The target is a fungal cyclin-dependent kinases regulatory subunit.

Target sequence: MSNSDQRAEDIAAHREEIYYSSRYSDDENEYRHVTLPKQIARWVPEGRLMSEEEWRDLGVQQSAGWEHYMIHAPEPHILLFRREKDYQLKYPNGKPKQSTSSTTTATKAGAVGGLAG

Starting antibody Fv: VH: QVQLVQSGAEVKKPGASVKVSCKASGYIFTYYIMHWVRQAPGQGLEWMGRIQPDAGWTKYAPRLQDRVTMTRDTSTSTVYMELSSLRSEDTAVYYCARKDDDQSMDYWGQGTTVTVSS VL: DVVMTQSPLSLPVTLGQPASISCKSSQSLLKKGGDIELHWFQQRPGQSPRRLIYKVSNRDSGVPDRFSGSGSGTDFTLKISRVEAEDVGVYYCMQNQHSPPTFGQGTRLEIK

Backbone model:
């Protein structure tokens, strides 16, 4: 079995076990962490940050704008993410595809993220 | 603004199939898992399954696994739920619901009524 | 599957009075180092469900502050401090801590 076949198999078998924390924030940014099961974590590049494409290819599923911004060296399987505060309110279609801002929908005011500080 | 717009009501006979669509707009379609949840008349909510739109990966409720298929078309930002071998107990309102970063269902479609009667 | 049990199933309330809805899970929803994935939805007559509360106690944007959630482990509560006419509907709890996601059977809130 090739490494790429094993990687795809590990991701497919274990992506339901990925843990996604609540968001927390300071004045500038919001943050969250994502914990990978062992079988996916073995495919994390050592010693460097991942691009958005790279961590999405590992099966991490989350909204736009998250940046893998720091390596937690004791536990590198815990991925640390950061983005601009109130990102989903400011950029519902992502940044910087277009200079578009969304109007809040009358049926759900929650288009503005209900962020846990 | 996030919108989930579902296809119109269907009337089917037992043994037929139904395919319900859910068109998404106002967000990056491939970044959010879509759930399907149904509600029989006067009853509560039953989770049917979910689809990851970028890879097309699915997971189904074990009770429905043999009869349900979920697909998507990324070019039209639309997910589909097909239920085969329909029975009268499949009469329900079928909802799509977007999974958010908090592992909940933040936006719901308007619902599609499927009636199975002989 | 995790069974979510709501009580009461029918809740007639006088306008302006408080309401309280219990939701109990058949298994603990505690997760080591993590948040509890227990959520609350409101379904008004003839409408789709609408999220009210996510992760036990976080109000969704645009949800009035008269709604609050609390609880841990297996026992969770949704409270409405002063019921208004627009609050009529069915309220569901849902857990997504254990696969598959499961809903409570619903609590029908009515004005008496």
């Amino acid at each position: 079995m090739s490494n790429s076949d094993q990687r795809a198999e590990d991701i497919a078998a274990h992506r339901e076990e990925i843990y996604y924390s609540s968001r927390y924030s300071d004045d500038e940014n919001e943050y969250r962490h994502v914990t990978l099961p062992k079988q996916i974590a073995r495919w994390v590049p050592e010693g460097r940050l991942m691009s958005e494409e790279e961590w999405r290819d590992l099966g991490v599923q989350q909204s736009a704008g998250w940046e893998h911004y720091m390596i937690h060296a004791p536990e590198p399987h815990i991925l640390l993410f950061r983005r601009e505060k109130d990102y989903q309110l400011k950029y519902p279609n992502g940044k910087p595809k277009q200079s578009t801002s969304s109007t809040t929908t009358a049926t759900k005011a929650g288009a503005v993220g209900g962020l846990a500080g | 603004q996030v919108q989930l717009v579902q296809s119109g009501a269907e009337v089917k006979k037992p043994g037929a199939s139904v395919k319900v669509s859910c068109k998404a707009s106002g967000y990056i379609f491939t970044y959010y898992i879509m759930h399907w949840v149904r509600q029989a008349p006067g009853q509560g909510l039953e989770w049917m399954g979910r689809i990851q739109p970028d890879a097309g990966w699915t997971k189904y409720a074990p009770r429905l696994q043999d009869r349900v298929t979920m697909t998507r078309d990324t070019s039209t930002s639309t997910v589909y739920m097909e239920l085969s071998s329909l029975r009268s107990e499949d009469t329900a309102v079928y909802y799509c619901a977007r999974k958010d970063d908090d592992q909940s269902m933040d936006y719901w479609g308007q619902g599609t009524t499927v009636t199975v009667s002989s | 599957d995790v069974v979510m049990t709501q009580s009461p199933l029918s809740l007639p309330v006088t306008l302006g009075q408080p309401a309280s809805i219990s939701c109990k899970s058949s298994q603990s929803l505690l997760k080591k180092g993590g948040d509890i994935e227990l959520h609350w939805f409101q379904q008004r007559p003839g409408q789709s469900p609408r999220r009210l509360i996510y992760k036990v106690s976080n109000r969704d944007s645009g949800v009035p502050d008269r709604f609050s959630g609390s609880g841990s482990g297996t026992d969770f509560t949704l409270k409405i401090s002063r019921v208004e006419a627009e609050d009529v509907g069915v309220y569901y709890c849902m857990q997504n801590q254990h696969s598959p996601p499961t809903f409570g059977q619903g609590t029908r809130l009515e004005i008496k």

Every structure and binding outcome here is computed, and none has been measured.

L:Asp60Ala is predicted to have essentially no effect on binding. (H: and L: mark the binder's heavy and light chains, each numbered sequentially; target residues have no prefix.) Neither side chain at this CDR-L2 position keeps a contact with the target, so removing the charge probably costs little. The starting antibody remains the working design.

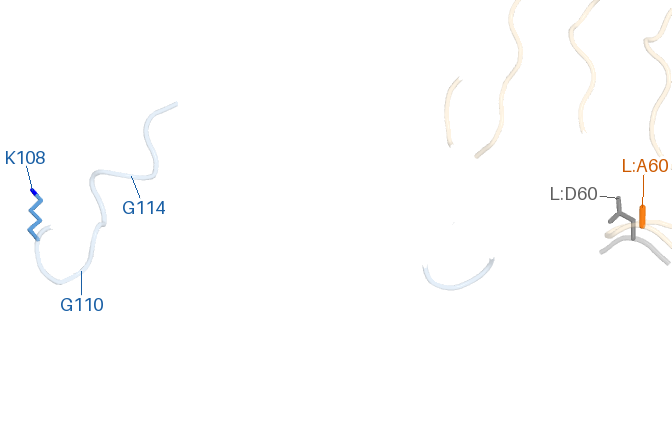
L:Asp60Ala, with the old side chain in gray, the new one in orange, and target residues Lys108, Gly110 and Gly114 in blue. Here and below, any dashes link polar atoms that lie close in one sampled model; some don't hold up in repeat predictions, and the text doesn't count them.

For H:Asp101Asn, the predicted binding outlook is strongly negative. This CDR-H3 aspartate forms salt bridges with Arg32 and Arg83 and hydrogen bonds with Ser63 and Trp66, whereas the mutant cannot be placed reliably on the target. Asparagine has nearly the same shape but no charge, which suggests that the carboxylate anchors the complex. The aspartate stays.

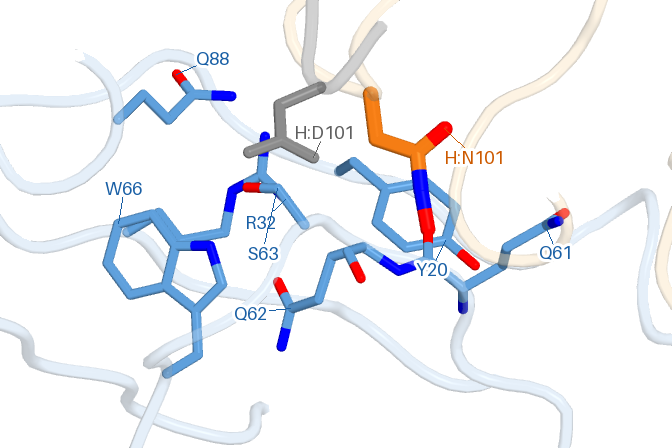
H:Asp101Asn, with target residues Arg32, Ser63 and Trp66.

When H:Tyr27Trp is applied, predicted binding stays about the same. Both residues hydrogen-bond to Asn93 through the CDR-H1 backbone, a contact that need not depend on the size of the ring. The working design keeps its tyrosine.

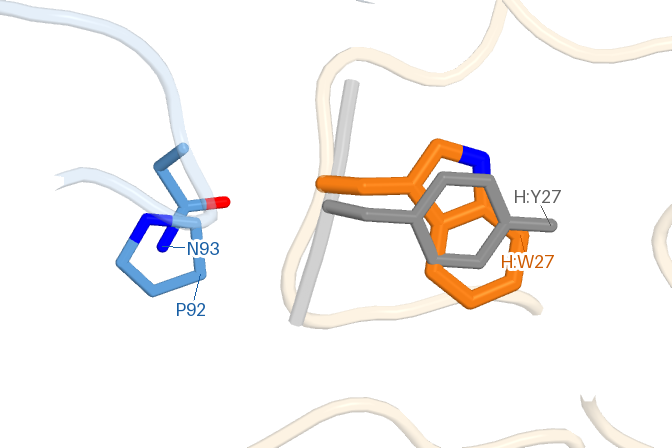
H:Tyr27Trp, with target residues Pro92 and Asn93.

The expectation is that H:Asp101Thr greatly weakens binding. The aspartate's polar network gives way to an uncertain binding arrangement. Threonine can form hydrogen bonds, but its neutral, branched side chain cannot make salt bridges with Arg32 and Arg83. The edit is set aside.

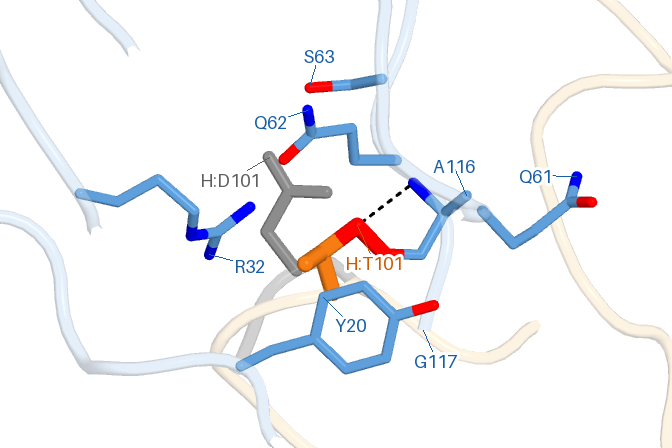
H:Asp101Thr, with target residues Tyr20, Arg32 and Ser63.

For H:Asp101Gly, the computed consequence is much weaker binding. No dependable arrangement of the complex emerges here either. Glycine removes the side chain that engages the target's arginines and may also loosen the loop, so H:Asp101 is retained.

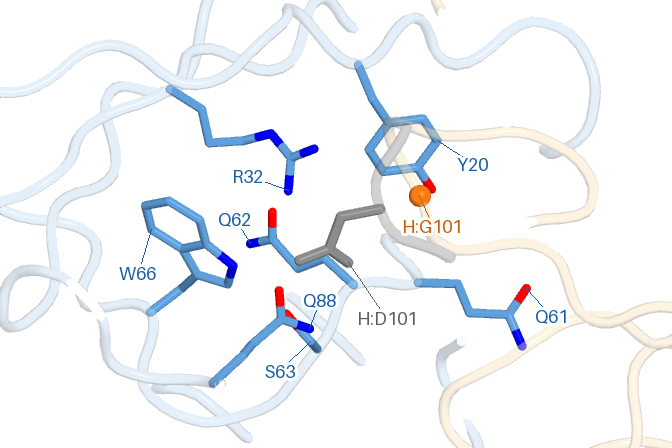
H:Asp101Gly, with target residues Arg32, Ser63 and Trp66.

With H:Gln103Leu, the binder is predicted to hold the target less firmly. The CDR-H3 glutamine rests against Tyr20, while leucine only grazes it. Leucine is more hydrophobic, but its shorter, branched shape apparently fits this ring less well. Glutamine stays.

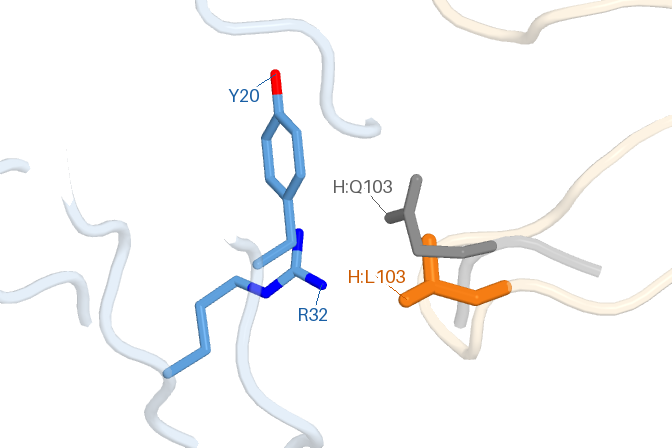
H:Gln103Leu, with target residues Tyr20 and Arg32.

L:Tyr54Asp is predicted to weaken binding. This framework tyrosine brushes Arg23, and aspartate makes no lasting contact despite its complementary charge. The backbone hydrogen bond from L:Asp35 to Tyr19 also disappears, suggesting that the ring helps position the nearby CDR-L1 loop. The mutant is dropped.

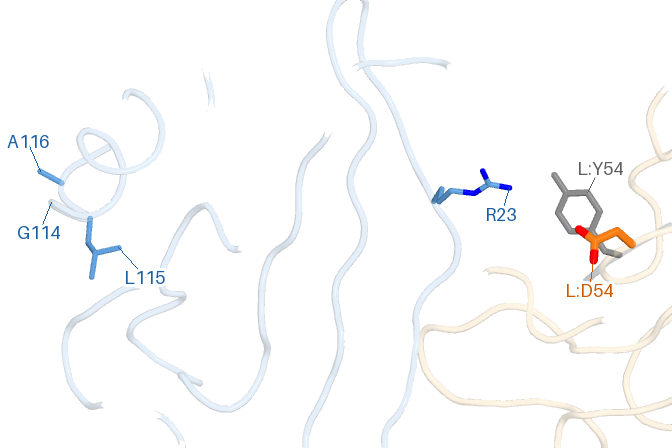
L:Tyr54Asp, with target residues Arg23 and Leu115.

For L:Gly34Arg, the predicted binding outlook is positive. Glycine in CDR-L1 hardly reaches Tyr19, whereas arginine lies against it, and L:Lys31 gives up its own contact with that residue. Arginine's long chain and flat guanidinium group suit an aromatic surface, which may explain why the exchange pays. This mutant becomes the working design.

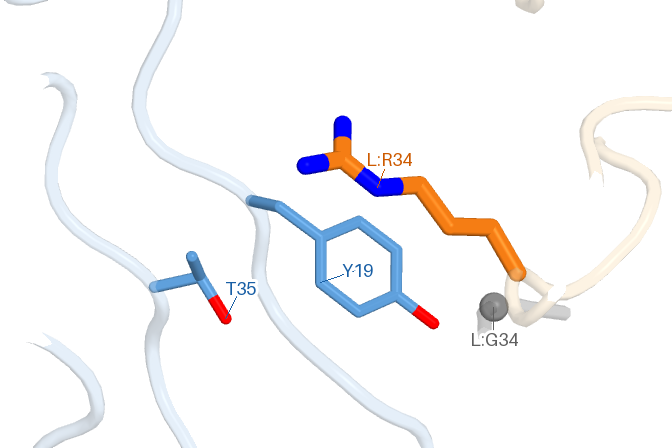
L:Gly34Arg, with target residues Tyr19 and Thr35.

When H:Asp54Asn is applied, binding is expected to remain much as it is. Neither residue at this CDR-H2 position engages the target consistently. The backbone hydrogen bond from H:Tyr31 to Gln61 is lost at no evident cost. The edit is not adopted.

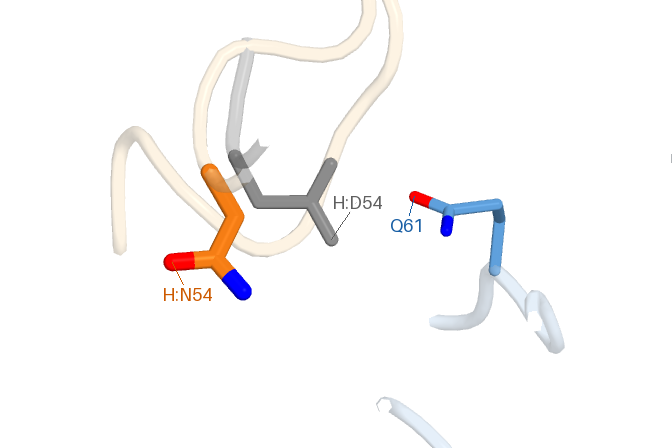
H:Asp54Asn, with target residue Gln61.

The prediction is that H:Ile28Ser + H:Asp101Tyr + L:Lys55Tyr greatly weakens binding. H:Ser28 trades packing against Asn93 for a hydrogen bond to its backbone, and L:Tyr55 trades a hydrogen bond to Ser22 for packing. H:Tyr101 leans on Tyr20 and Gln61 but lacks the aspartate's salt bridges and hydrogen bonds.

Elsewhere, H:Asp100 gains a hydrogen bond to Gln88 and H:Asp102 settles against Arg23, while H:Tyr31 and H:Gln52 lose hydrogen bonds to Gln61 and H:Gln103 leaves Tyr20. Given the earlier single edits, losing H:Asp101 is the likeliest cause, though the other edits may contribute. None is kept.

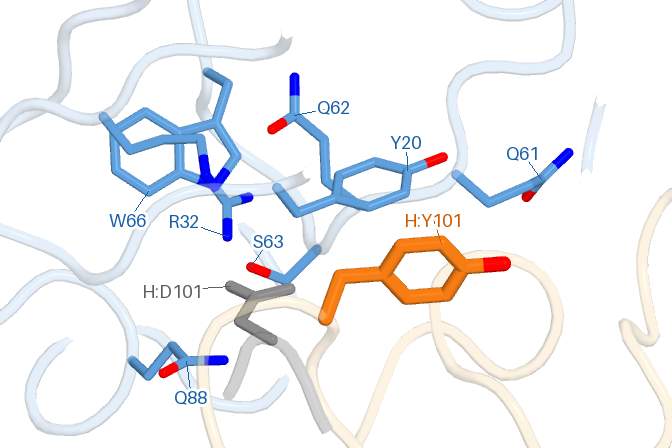
H:Asp101Tyr, with target residues Tyr20, Arg32, Gln61 and Ser63.

For H:Tyr31Glu + L:Lys55Thr + L:Ser61Val, the modelled consequence is a large loss of binding. In CDR-H1, H:Tyr31 hydrogen-bonds to Glu52 and lies against Arg56, Ser63 and Ala64. Glutamate still contacts Ser63 and Ala64 and forms a salt bridge with Arg56, but it brings a negative charge close to Glu52. L:Thr55 touches Ser22 without the lysine's hydrogen bond, and L:Val61 loses the serine's faint contact with Val112. Repulsion from Glu52 is a plausible explanation, although this mutant does not isolate it. The working design is unchanged.

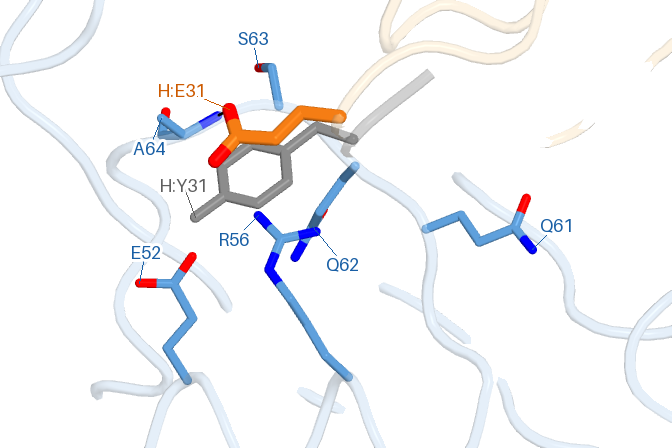
H:Tyr31Glu, with target residues Glu52, Arg56, Ser63 and Ala64.

With L:Asp35Glu, the binder is expected to hold the target more firmly. Glutamate preserves this CDR-L1 position's hydrogen bonds to Tyr19 and Ser22, adds a side-chain hydrogen bond to Tyr19, and fits against Ser22. The extra methylene probably gives the same charge a better reach. L:Lys55 loses its hydrogen bond to Ser22, while H:Asp101 gains packing with Arg32 and Gln62. The edit is carried forward.

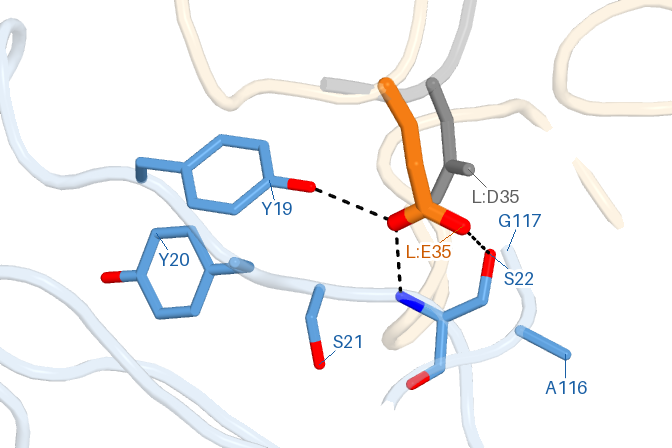
L:Asp35Glu, with target residues Tyr19, Tyr20, Ser21 and Ser22.

H:Ala55Asp is predicted to improve binding. The CDR-H2 alanine has no stable partner, whereas aspartate forms a salt bridge with Arg15 on a target helix. The gain likely comes from adding a charge pair without giving up an existing contact. The edit joins the working design.

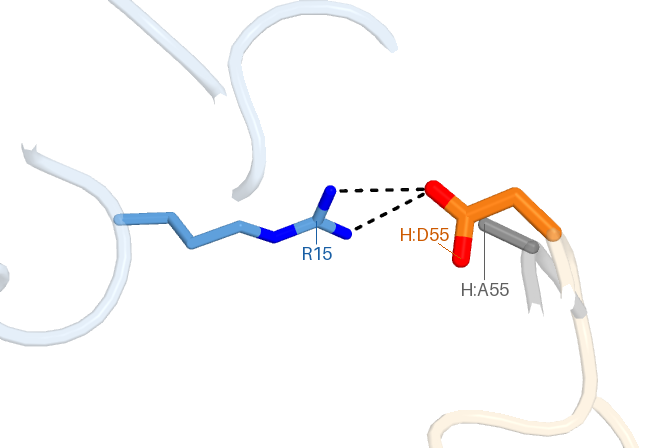
H:Ala55Asp, with target residue Arg15.

For H:Gln52Tyr + H:Asp54Asn + L:Gly33Asp, the computed binding outlook is positive. In CDR-H2, H:Gln52 hydrogen-bonds to Arg15 and Gln61. Tyrosine instead spreads across Arg15, Glu16 and Gln61 and hydrogen-bonds to Glu16, which loses its salt bridge with H:Lys59. H:Asn54 only skims Arg15 and Gln61, and L:Asp33, like the glycine it replaces, has no regular partner. The ring's broader packing may drive the gain, but it is not tested alone. All three edits are carried forward.

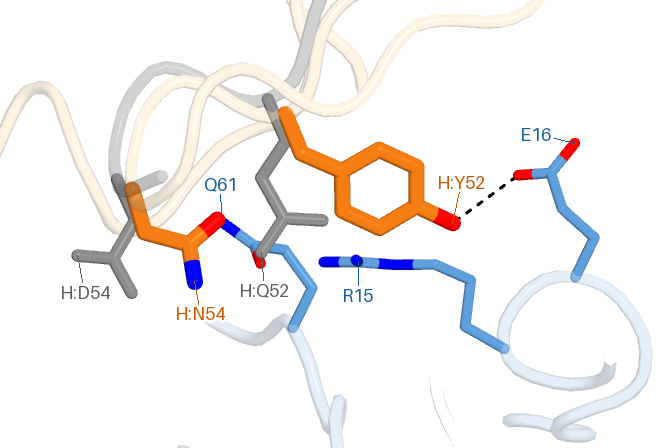
H:Gln52Tyr + H:Asp54Asn, with target residues Arg15, Glu16 and Gln61.

When H:Thr30Lys + H:Tyr52Asn + L:Arg34Ser is applied, binding is expected to weaken. H:Lys30 keeps the backbone hydrogen bond to Gln61, and L:Ser34 still sits against Tyr19. H:Asn52 hydrogen-bonds to Gln61 but gives up the tyrosine's packing and its bond to Glu16. The binder shifts on the target: H:Lys59 regains Glu16, L:Glu35 presses against Tyr19, and H:Asp101 loses its packing with Arg32. Removing the ring may be responsible, though the effects cannot be separated. The mutant is discarded.

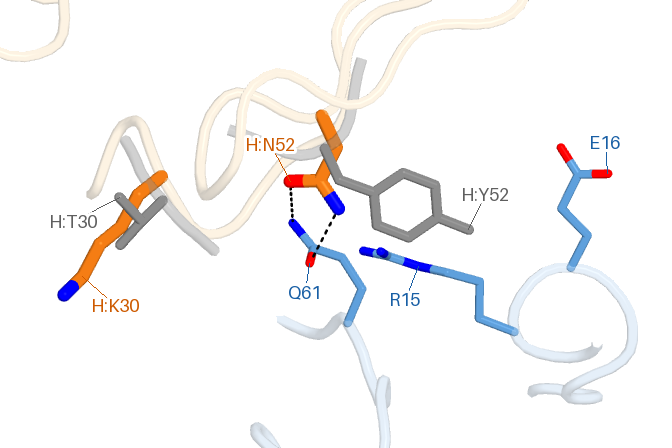
H:Tyr52Asn + H:Thr30Lys, with target residues Arg15, Glu16 and Gln61.

The expectation is that H:Tyr31Phe + H:Tyr32Ser + H:Arg50Lys leaves binding about unchanged. H:Phe31 keeps the ring's packing but cannot hydrogen-bond to Glu52. H:Ser32 gives up Ser63 and Gln88 for a glancing contact with Gln61, and H:Lys50 preserves the salt bridge with Glu16. H:Lys59 also pairs with Glu16, while H:Tyr52 loses its hydrogen bond there. The lost contacts may be minor, or the new ones may offset them. These edits are not taken up.

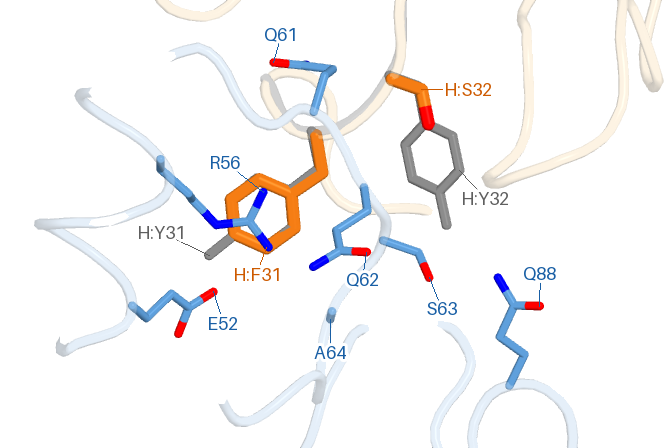
H:Tyr31Phe + H:Tyr32Ser, with target residues Glu52, Arg56, Ser63 and Gln88.

The best design overall carries H:Gln52Tyr + H:Asp54Asn + H:Ala55Asp + L:Gly33Asp + L:Gly34Arg + L:Asp35Glu. It is predicted to bind far better than the starting antibody, and its interface is modelled with confidence.

Final sequence: VH: QVQLVQSGAEVKKPGASVKVSCKASGYIFTYYIMHWVRQAPGQGLEWMGRIYPNDGWTKYAPRLQDRVTMTRDTSTSTVYMELSSLRSEDTAVYYCARKDDDQSMDYWGQGTTVTVSS VL: DVVMTQSPLSLPVTLGQPASISCKSSQSLLKKDREIELHWFQQRPGQSPRRLIYKVSNRDSGVPDRFSGSGSGTDFTLKISRVEAEDVGVYYCMQNQHSPPTFGQGTRLEIK

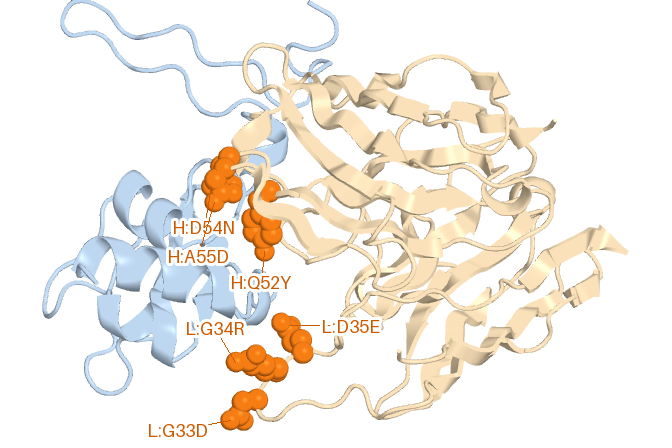
The whole final complex, with the target in pale blue, the binder in pale orange, and side chains that differ from the start as orange spheres.

Against this target, the predictions favor keeping H:Asp101 above all, with its small acidic side chain among Arg32, Ser63, Trp66 and Arg83. Around Arg15 and Glu16, they favor complementary charges, supplied by H:Asp55 and H:Arg50, and probably a broad aromatic side chain such as H:Tyr52. Along the loop from Tyr19 to Ser22, they favor long polar side chains: L:Arg34 against Tyr19, H:Gln103 against Tyr20, and L:Glu35 hydrogen-bonding to Tyr19 and Ser22. The ring of H:Tyr31 appears to suit Arg56, Ser63 and Ala64. H:Phe31 and H:Lys50 are tolerated, at least in the combination tried.

The predictions argue against replacing H:Asp101 with a neutral residue, exchanging H:Gln103 for leucine, or swapping the framework ring of L:Tyr54 for aspartate. Less certainly, because the evidence comes from combined edits, they also disfavor shrinking H:Tyr52 or placing an acid beside Glu52. Isolated edits that neither reach the target nor alter a backbone-only contact are expected to offer little.